# A nanobody against the helical face of MJ1331

A helical leucine stands out on this face of MJ1331, an acylphosphatase-like protein from Methanocaldococcus jannaschii. It offers the starting nanobody both a nonpolar side chain to enclose and a backbone to hydrogen-bond with.

Target sequence: TYELRIYGNVECAEFIDKVESLGKLLDVNGVVYVYKDSVRILANFPNEKKRQLFKEIIKDLEDDGGLIKVERIEERDLNTYIEFPNGLNKIST

Starting nanobody (VHH): EVQVVESGGGLVQPGGSLRLSCAASGFTFSFSYIVLGWYRQAPGNQHERVAIISPGDRTYYPDSVKGRFTISRDNAKNTGYLQMNSLKSEDTAVYYCAALNLKESPEIYWGQGTQVTVSS

The two are predicted to dock like this:
């Protein structure tokens, strides 16, 4: 299971909704939430290629108004497996 | 209104090939911003992702189809493709395309599906 931390102008509901939809499309199971100054994802990926694809698509996310901007993504292997319900789901903190 | 429509399904013998098309319409922004996916569902099974293409044209395939299936797109025609080679009986399923245009909406647009049958 990996933790991703997404930094930038990313804390709006539209960005979170797009991340949820991307997770559904890419078969990523986990949770997404805002914590402090980042959007955080705890998730299982089928393999490293899909994890890198997910990160690359998120890195390029922006809206037409330019209000959403991903500046960097940090990742950490938790060295454990956490079981999640199907899908990437938004949670409250 | 946004729509995606699959075509190109049919009956084919093992070892044969088919090319599926996914025609998209109603998007305000270029098709080049779409994450496009192909999925399949056989009777009694859960659906399976068989190909993904990103806006940057990076692709993903599960091991079950890697080397046999190729996803591509023609942005001028607003159309995605799935080239399926070396087909096996276990590839028999209804194939769906799904489109996510991250510039417009978090909504995933699904087609209605096209039947692919691989039978000797």

All structures here are models, and the effects on binding are computed from them rather than measured. Numbering is sequential along each chain and follows no antibody scheme.

That leucine, target Leu25, lies against binder Val35, Tyr39 and Leu100, and its backbone bonds to framework Tyr39 and Arg49. The binder's CDR3 follows the target from Asp17 to Leu25, while CDR2 meets a second helix at Lys50, Glu56 and Ile57.

## Tyr60Gln and Lys103Asp

The mutant combining Tyr60Gln in CDR2 with Lys103Asp in CDR3 ranks lower than the start and is dropped. Binder Tyr60 originally rests on target Lys50, and Lys103 grazes target Lys18, Glu62 and Asp64. Aspartate might be repelled by those acids, but the mutant cannot be placed reliably enough to tell.

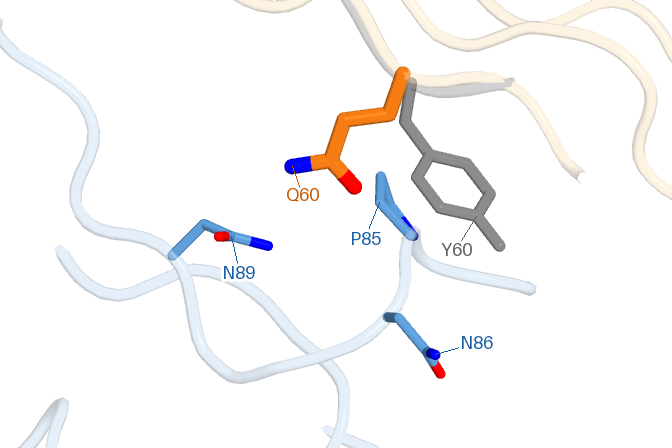
Tyr60Gln, with the old binder laid onto the new pose: old side chain gray, new one orange, and target Pro85, Asn86 and Asn89 blue. These views use one predicted model apiece and draw its polar contacts as dashes; some don't hold up in repeat predictions, and the text doesn't count them.

## Phe29Lys and Ile52Leu

With Phe29Lys in CDR1 and Ile52Leu in CDR2, predicted binding is essentially unchanged, so the start stays. Lys29 replaces packing against target Asp64 with a salt bridge, and Leu52 keeps the contact with target Leu26. Nearby gains and losses may cancel out.

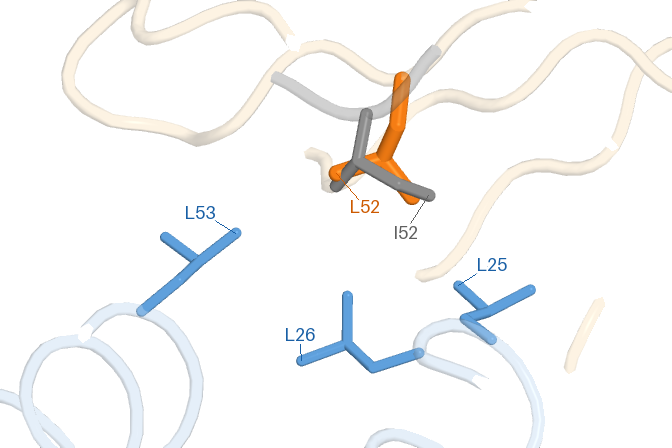
Ile52Leu beside target Leu25, Leu26 and Leu53.

## Arg58Thr and Leu100Trp

Arg58Thr in CDR2 with Leu100Trp in CDR3 scores above the start and becomes the best design so far. Thr58 trades a salt bridge to target Glu56 for a hydrogen bond and settles against target Leu53. Trp100 keeps target Ser21 and Leu22, gives up Leu25, and reaches Lys18 and Leu61, its large ring spanning both helices. Either mutation could supply the gain.

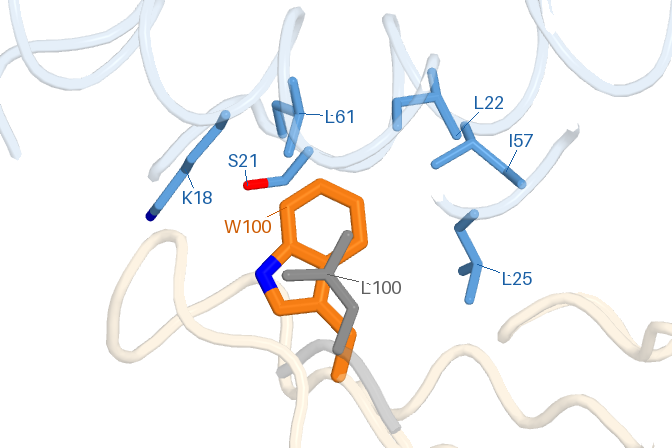
Leu100Trp among target Lys18, Ser21, Leu22, Leu25, Ile57 and Leu61.

## Thr58Tyr and Glu104Asn

Thr58Tyr with Glu104Asn ranks far lower than the best design so far and is discarded. No dependable pose emerges. Binder Glu104 in CDR3 only skims target Glu14 and Lys18, so the likelier problem is a bulky ring where threonine fits against target Leu53 and Glu56.

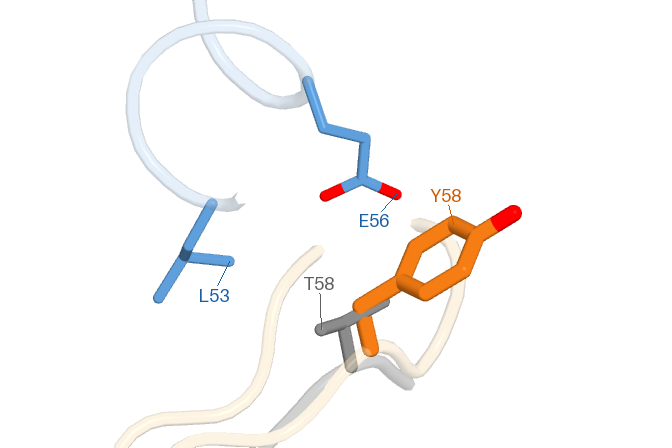
Thr58Tyr beside target Leu53 and Glu56.

## Leu102Arg and Pro106Trp

The CDR3 mutant with Leu102Arg and Pro106Trp is expected to be a weaker binder and is not kept. Leu102 normally covers target Ile57, Asp60 and Leu61, while Pro106 sits against target Asp17 and Lys18. The new pose is uncertain, but adding charge to a partly nonpolar patch and losing proline's rigidity could both be costly.

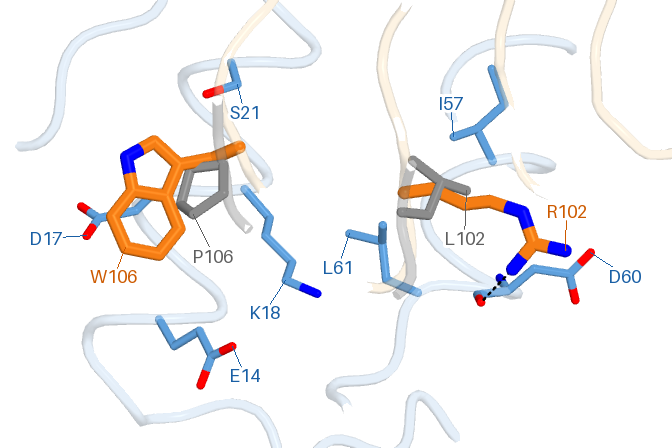
Leu102Arg and Pro106Trp with target Asp17, Lys18, Ser21, Ile57, Asp60 and Leu61.

## Ser54Tyr and Trp100Gln

Ser54Tyr with Trp100Gln scores far below the best design so far, which stands. Ser54 in CDR2 had hydrogen-bonded to target Glu56 and touched Ile57. Tyrosine may crowd that spot, and glutamine lacks tryptophan's broad nonpolar face, though there is no trustworthy pose to confirm either idea.

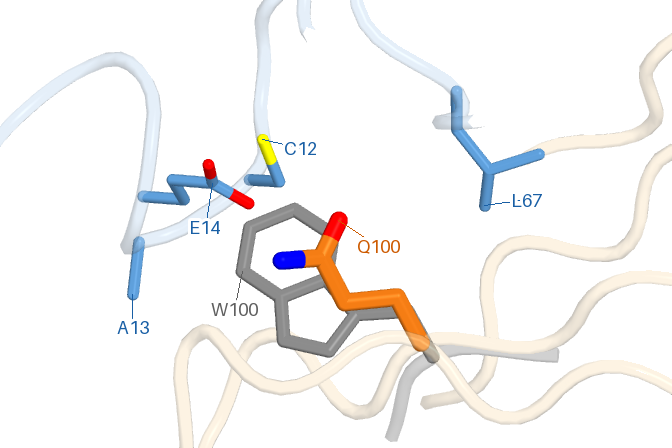
Trp100Gln, with the old binder laid onto the new pose, and target Cys12, Ala13, Glu14 and Leu67.

## Tyr60Asp and Trp100Leu

Tyr60Asp with the reversion Trp100Leu leaves predicted binding about the same, and neither is adopted. Binder Asp60 loses tyrosine's hydrogen bond to target Asn47 but forms a salt bridge with Lys50. Leu100 returns to target Ser21, Leu22 and Leu25. Either leucine is an adequate filler here, or the aspartate offsets its cost.

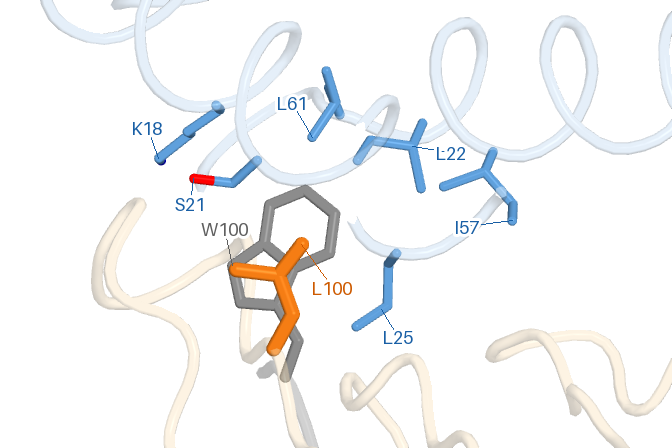
Trp100Leu among target Lys18, Ser21, Leu22, Leu25, Ile57 and Leu61.

## Thr59Gln and Lys103Asp

The mutant with Thr59Gln and Lys103Asp ranks far lower and is set aside. Beforehand, the backbone of binder Thr59 bonds to target Lys49, and Lys103 bonds to the backbone of target Glu62. Both mutants carrying Asp103 lack a credible pose, suggesting that this acidic target loop disfavors another acid, although the mutation is not isolated.

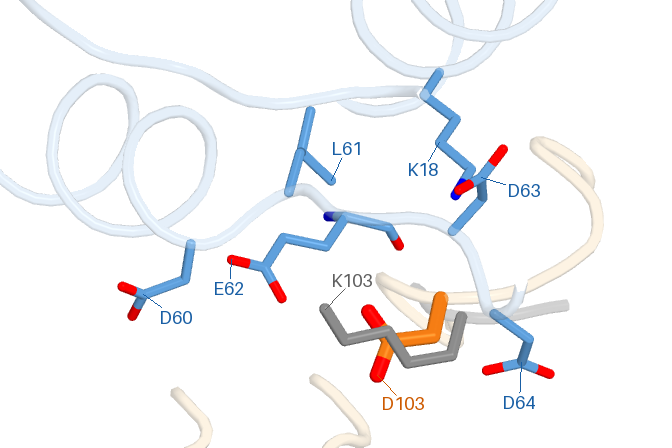
Lys103Asp near target Lys18 and the stretch from Asp60 to Asp64.

## Trp100Tyr and Ser105Asp

Predicted binding is greatly reduced by Trp100Tyr with Ser105Asp, so both are dropped. The mutant's placement is unresolved. Tyrosine may bring a hydroxyl close to target Leu22 and Leu61, or aspartate may disturb CDR3, even though binder Ser105 only brushes target Lys18.

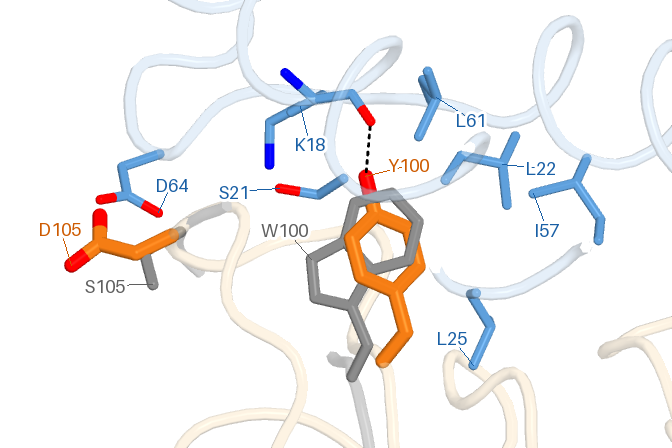
Trp100Tyr and Ser105Asp with target Lys18, Leu22, Leu25, Leu61 and Asp64.

## Tyr60Asp

Alone, Tyr60Asp ranks level with the best design so far and is not retained. Its salt bridge to target Lys50 appears to repay the lost contacts with target Asn47 and Lys49. This also implies that leucine and tryptophan are comparable at binder position 100, pointing toward Thr58 as the source of the earlier gain.

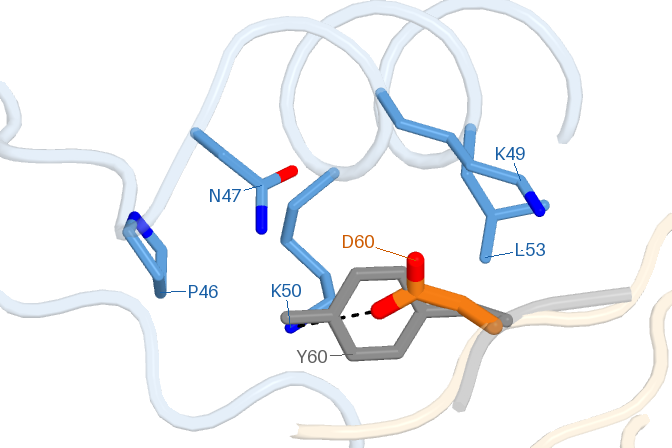
Tyr60Asp beside target Pro46, Asn47, Lys49, Lys50 and Leu53.

## Gly56Arg and Tyr60Asp

Gly56Arg with Tyr60Asp improves predicted binding, and both are carried forward. Where glycine in CDR2 hardly reaches the target, Arg56 lies along target Glu56 and forms a salt bridge with target Asp60. The binder's own Asp60 pairs with target Lys49 and Lys50. Since Tyr60Asp alone is neutral, arginine probably makes the difference, by itself or in concert with it.

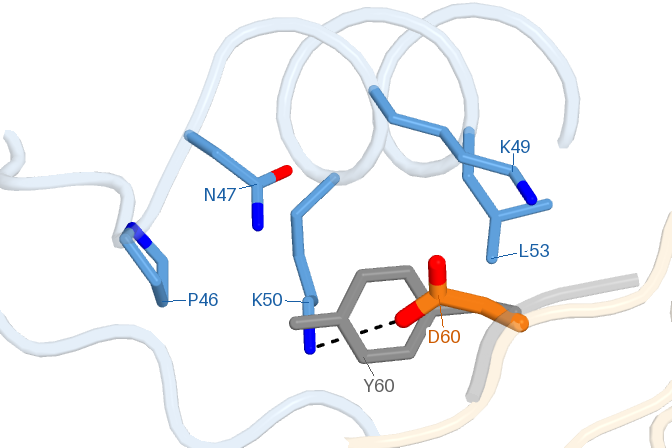
Tyr60Asp with target Asn47, Lys49, Lys50 and Leu53.

## Lys103Arg and Glu107Asp

Lys103Arg with Glu107Asp scores about the same as the best design so far, which remains. Arg103 adds a bond to the backbone of target Asp60 and touches Asp63, while neither acid at binder position 107 makes a lasting contact. A lost salt bridge to target Lys49 may offset the additions.

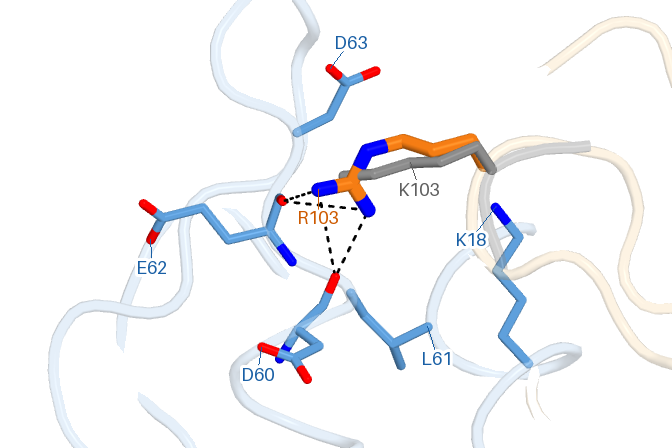
Lys103Arg near target Lys18, Asp60, Leu61, Glu62 and Asp63.

## Ser54Asn and Thr58Arg

Ser54Asn with the reversion Thr58Arg ranks lower and is rejected. Asn54 keeps the hydrogen bond to target Glu56, and Arg58 regains its salt bridge there. However, binder Arg56 no longer lies against Glu56, and binder Asp60 loses its bridges to target Lys49 and Lys50. The larger side chains may unsettle their CDR2 neighbors.

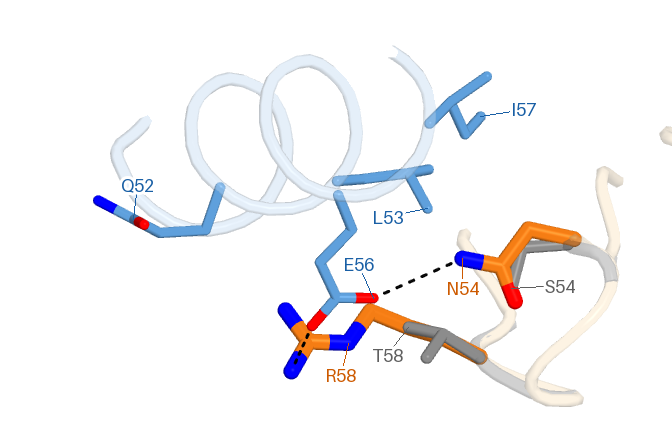
Ser54Asn and Thr58Arg against target Gln52, Leu53, Glu56 and Ile57.

## Phe29His

Phe29His scores slightly above the best design so far and is kept. Neither side chain at this CDR1 position holds a steady target contact. The backbone of binder Glu104 gains a hydrogen bond to target Lys18, but nothing local explains the small improvement.

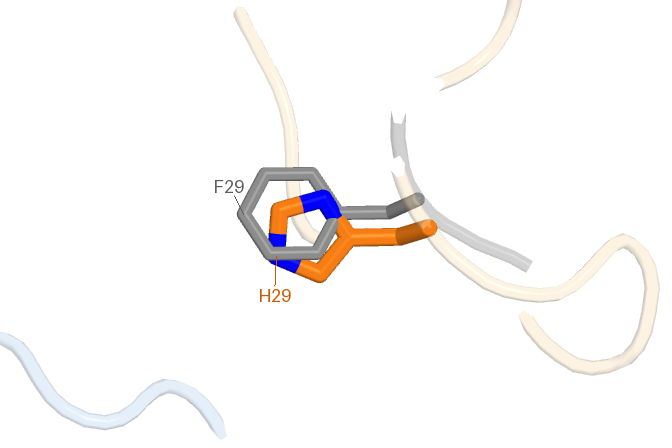
Phe29His, with no target residue close enough to be drawn.

## Thr58Val and Ile108Thr

With Thr58Val and Ile108Thr, the nanobody is expected to be a much weaker binder, and neither is kept. Valine matches threonine's shape and still touches target Leu53, but has no hydroxyl to bond with Glu56. In CDR3, Ile108 covers target Ser21, Lys24 and Leu25, a patch the smaller, polar threonine scarcely reaches. Both losses plausibly matter.

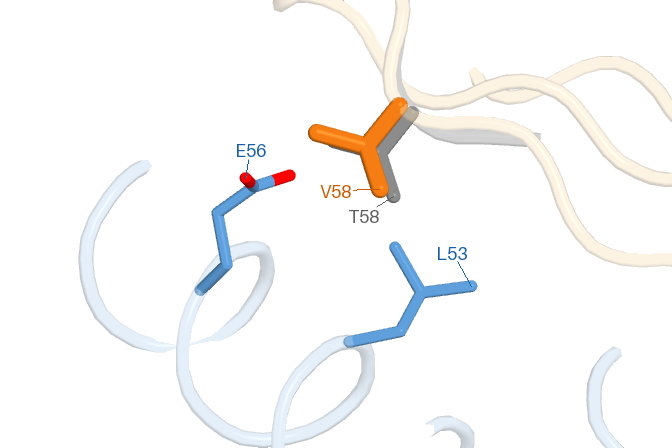
Thr58Val beside target Leu53 and Glu56.

## Asp60Tyr and Ile108Ser

The binder mutations Asp60Tyr and Ile108Ser reduce predicted binding and are discarded. Tyrosine recovers its bond to target Asn47 at the expense of the Lys50 salt bridge. Ser108 makes no stable contact, and binder Ile52 lets go of target Leu25 and Leu26. Given the earlier tie at position 60, losing Ile108 is the likelier cause.

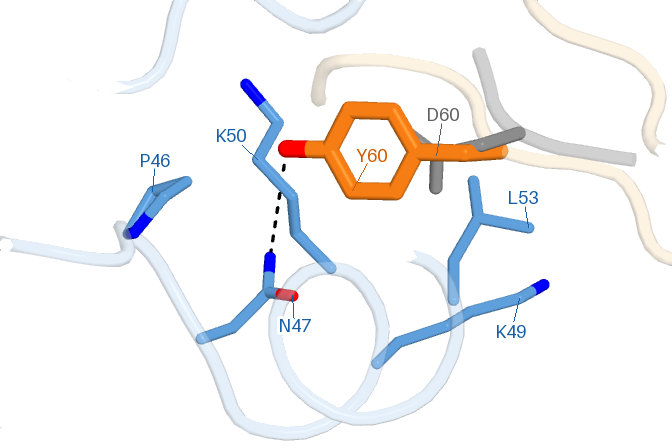
Asp60Tyr beside target Pro46, Asn47, Lys49, Lys50 and Leu53.

## Lys103Arg and Glu104Asp

Lys103Arg with Glu104Asp ranks slightly higher and is adopted. Arg103 keeps lysine's bond to the backbone of target Asp60, adds one to that of Glu62, and forms a salt bridge with Asp63. Asp104 preserves its backbone bond to target Lys18. Because Lys103Arg brings no gain alongside Glu107Asp, arginine cannot take sole credit.

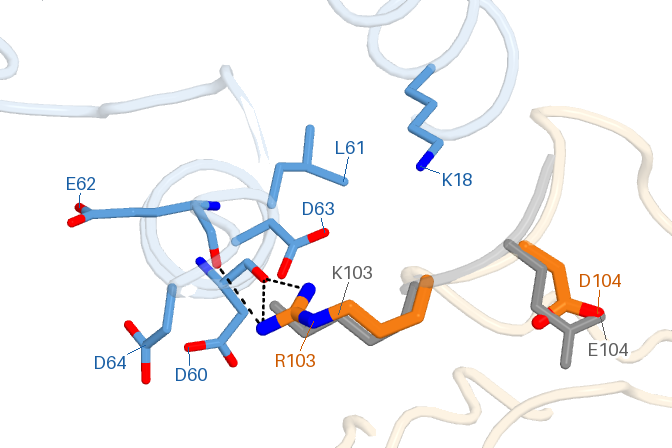
Lys103Arg and Glu104Asp near target Lys18 and the stretch from Asp60 to Asp64.

## What this target wants from a binder

The best design overall carries Phe29His, Gly56Arg, Arg58Thr, Tyr60Asp, Leu100Trp, Lys103Arg and Glu104Asp. It ranks far higher than the start, and its interface is predicted with moderate confidence.

Final sequence: EVQVVESGGGLVQPGGSLRLSCAASGFTHSFSYIVLGWYRQAPGNQHERVAIISPRDTTDYPDSVKGRFTISRDNAKNTGYLQMNSLKSEDTAVYYCAAWNLRDSPEIYWGQGTQVTVSS

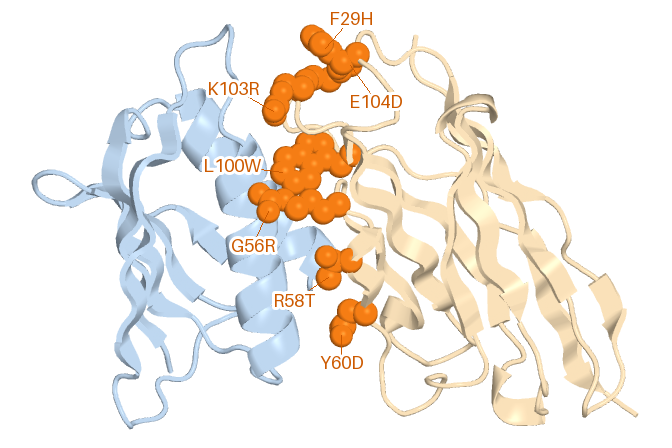
The final complex, with the target pale blue, the binder pale orange and side chains that differ from the start as orange spheres.

The predictions favor a nonpolar center over target Leu22, Leu25, Leu26, Ile57 and Leu61. The binder supplies it through Val35, Ile52, Leu102, Ile108 and tryptophan or leucine at position 100, with Pro106 alongside. Framework Tyr39 and Arg49 hold the backbone of target Leu25, though no mutant tests them.

Around that center, they favor small hydrogen-bonding residues at binder positions 54 and 58, facing target Glu56, and complementary charges at the rim. Binder Arg56 meets target Asp60, and lysine or arginine at 103 meets the acidic loop. At binder position 60, aspartate suits target Lys49 and Lys50, but by itself only matches tyrosine.

The predictions disfavor bulk at binder positions 54 and 58, loss of the Thr58 hydroxyl, more polar residues at 100 and 108, an acid at 103, and replacing Leu102 and Pro106 together. These cautions come from paired mutations, so each position's share remains an inference.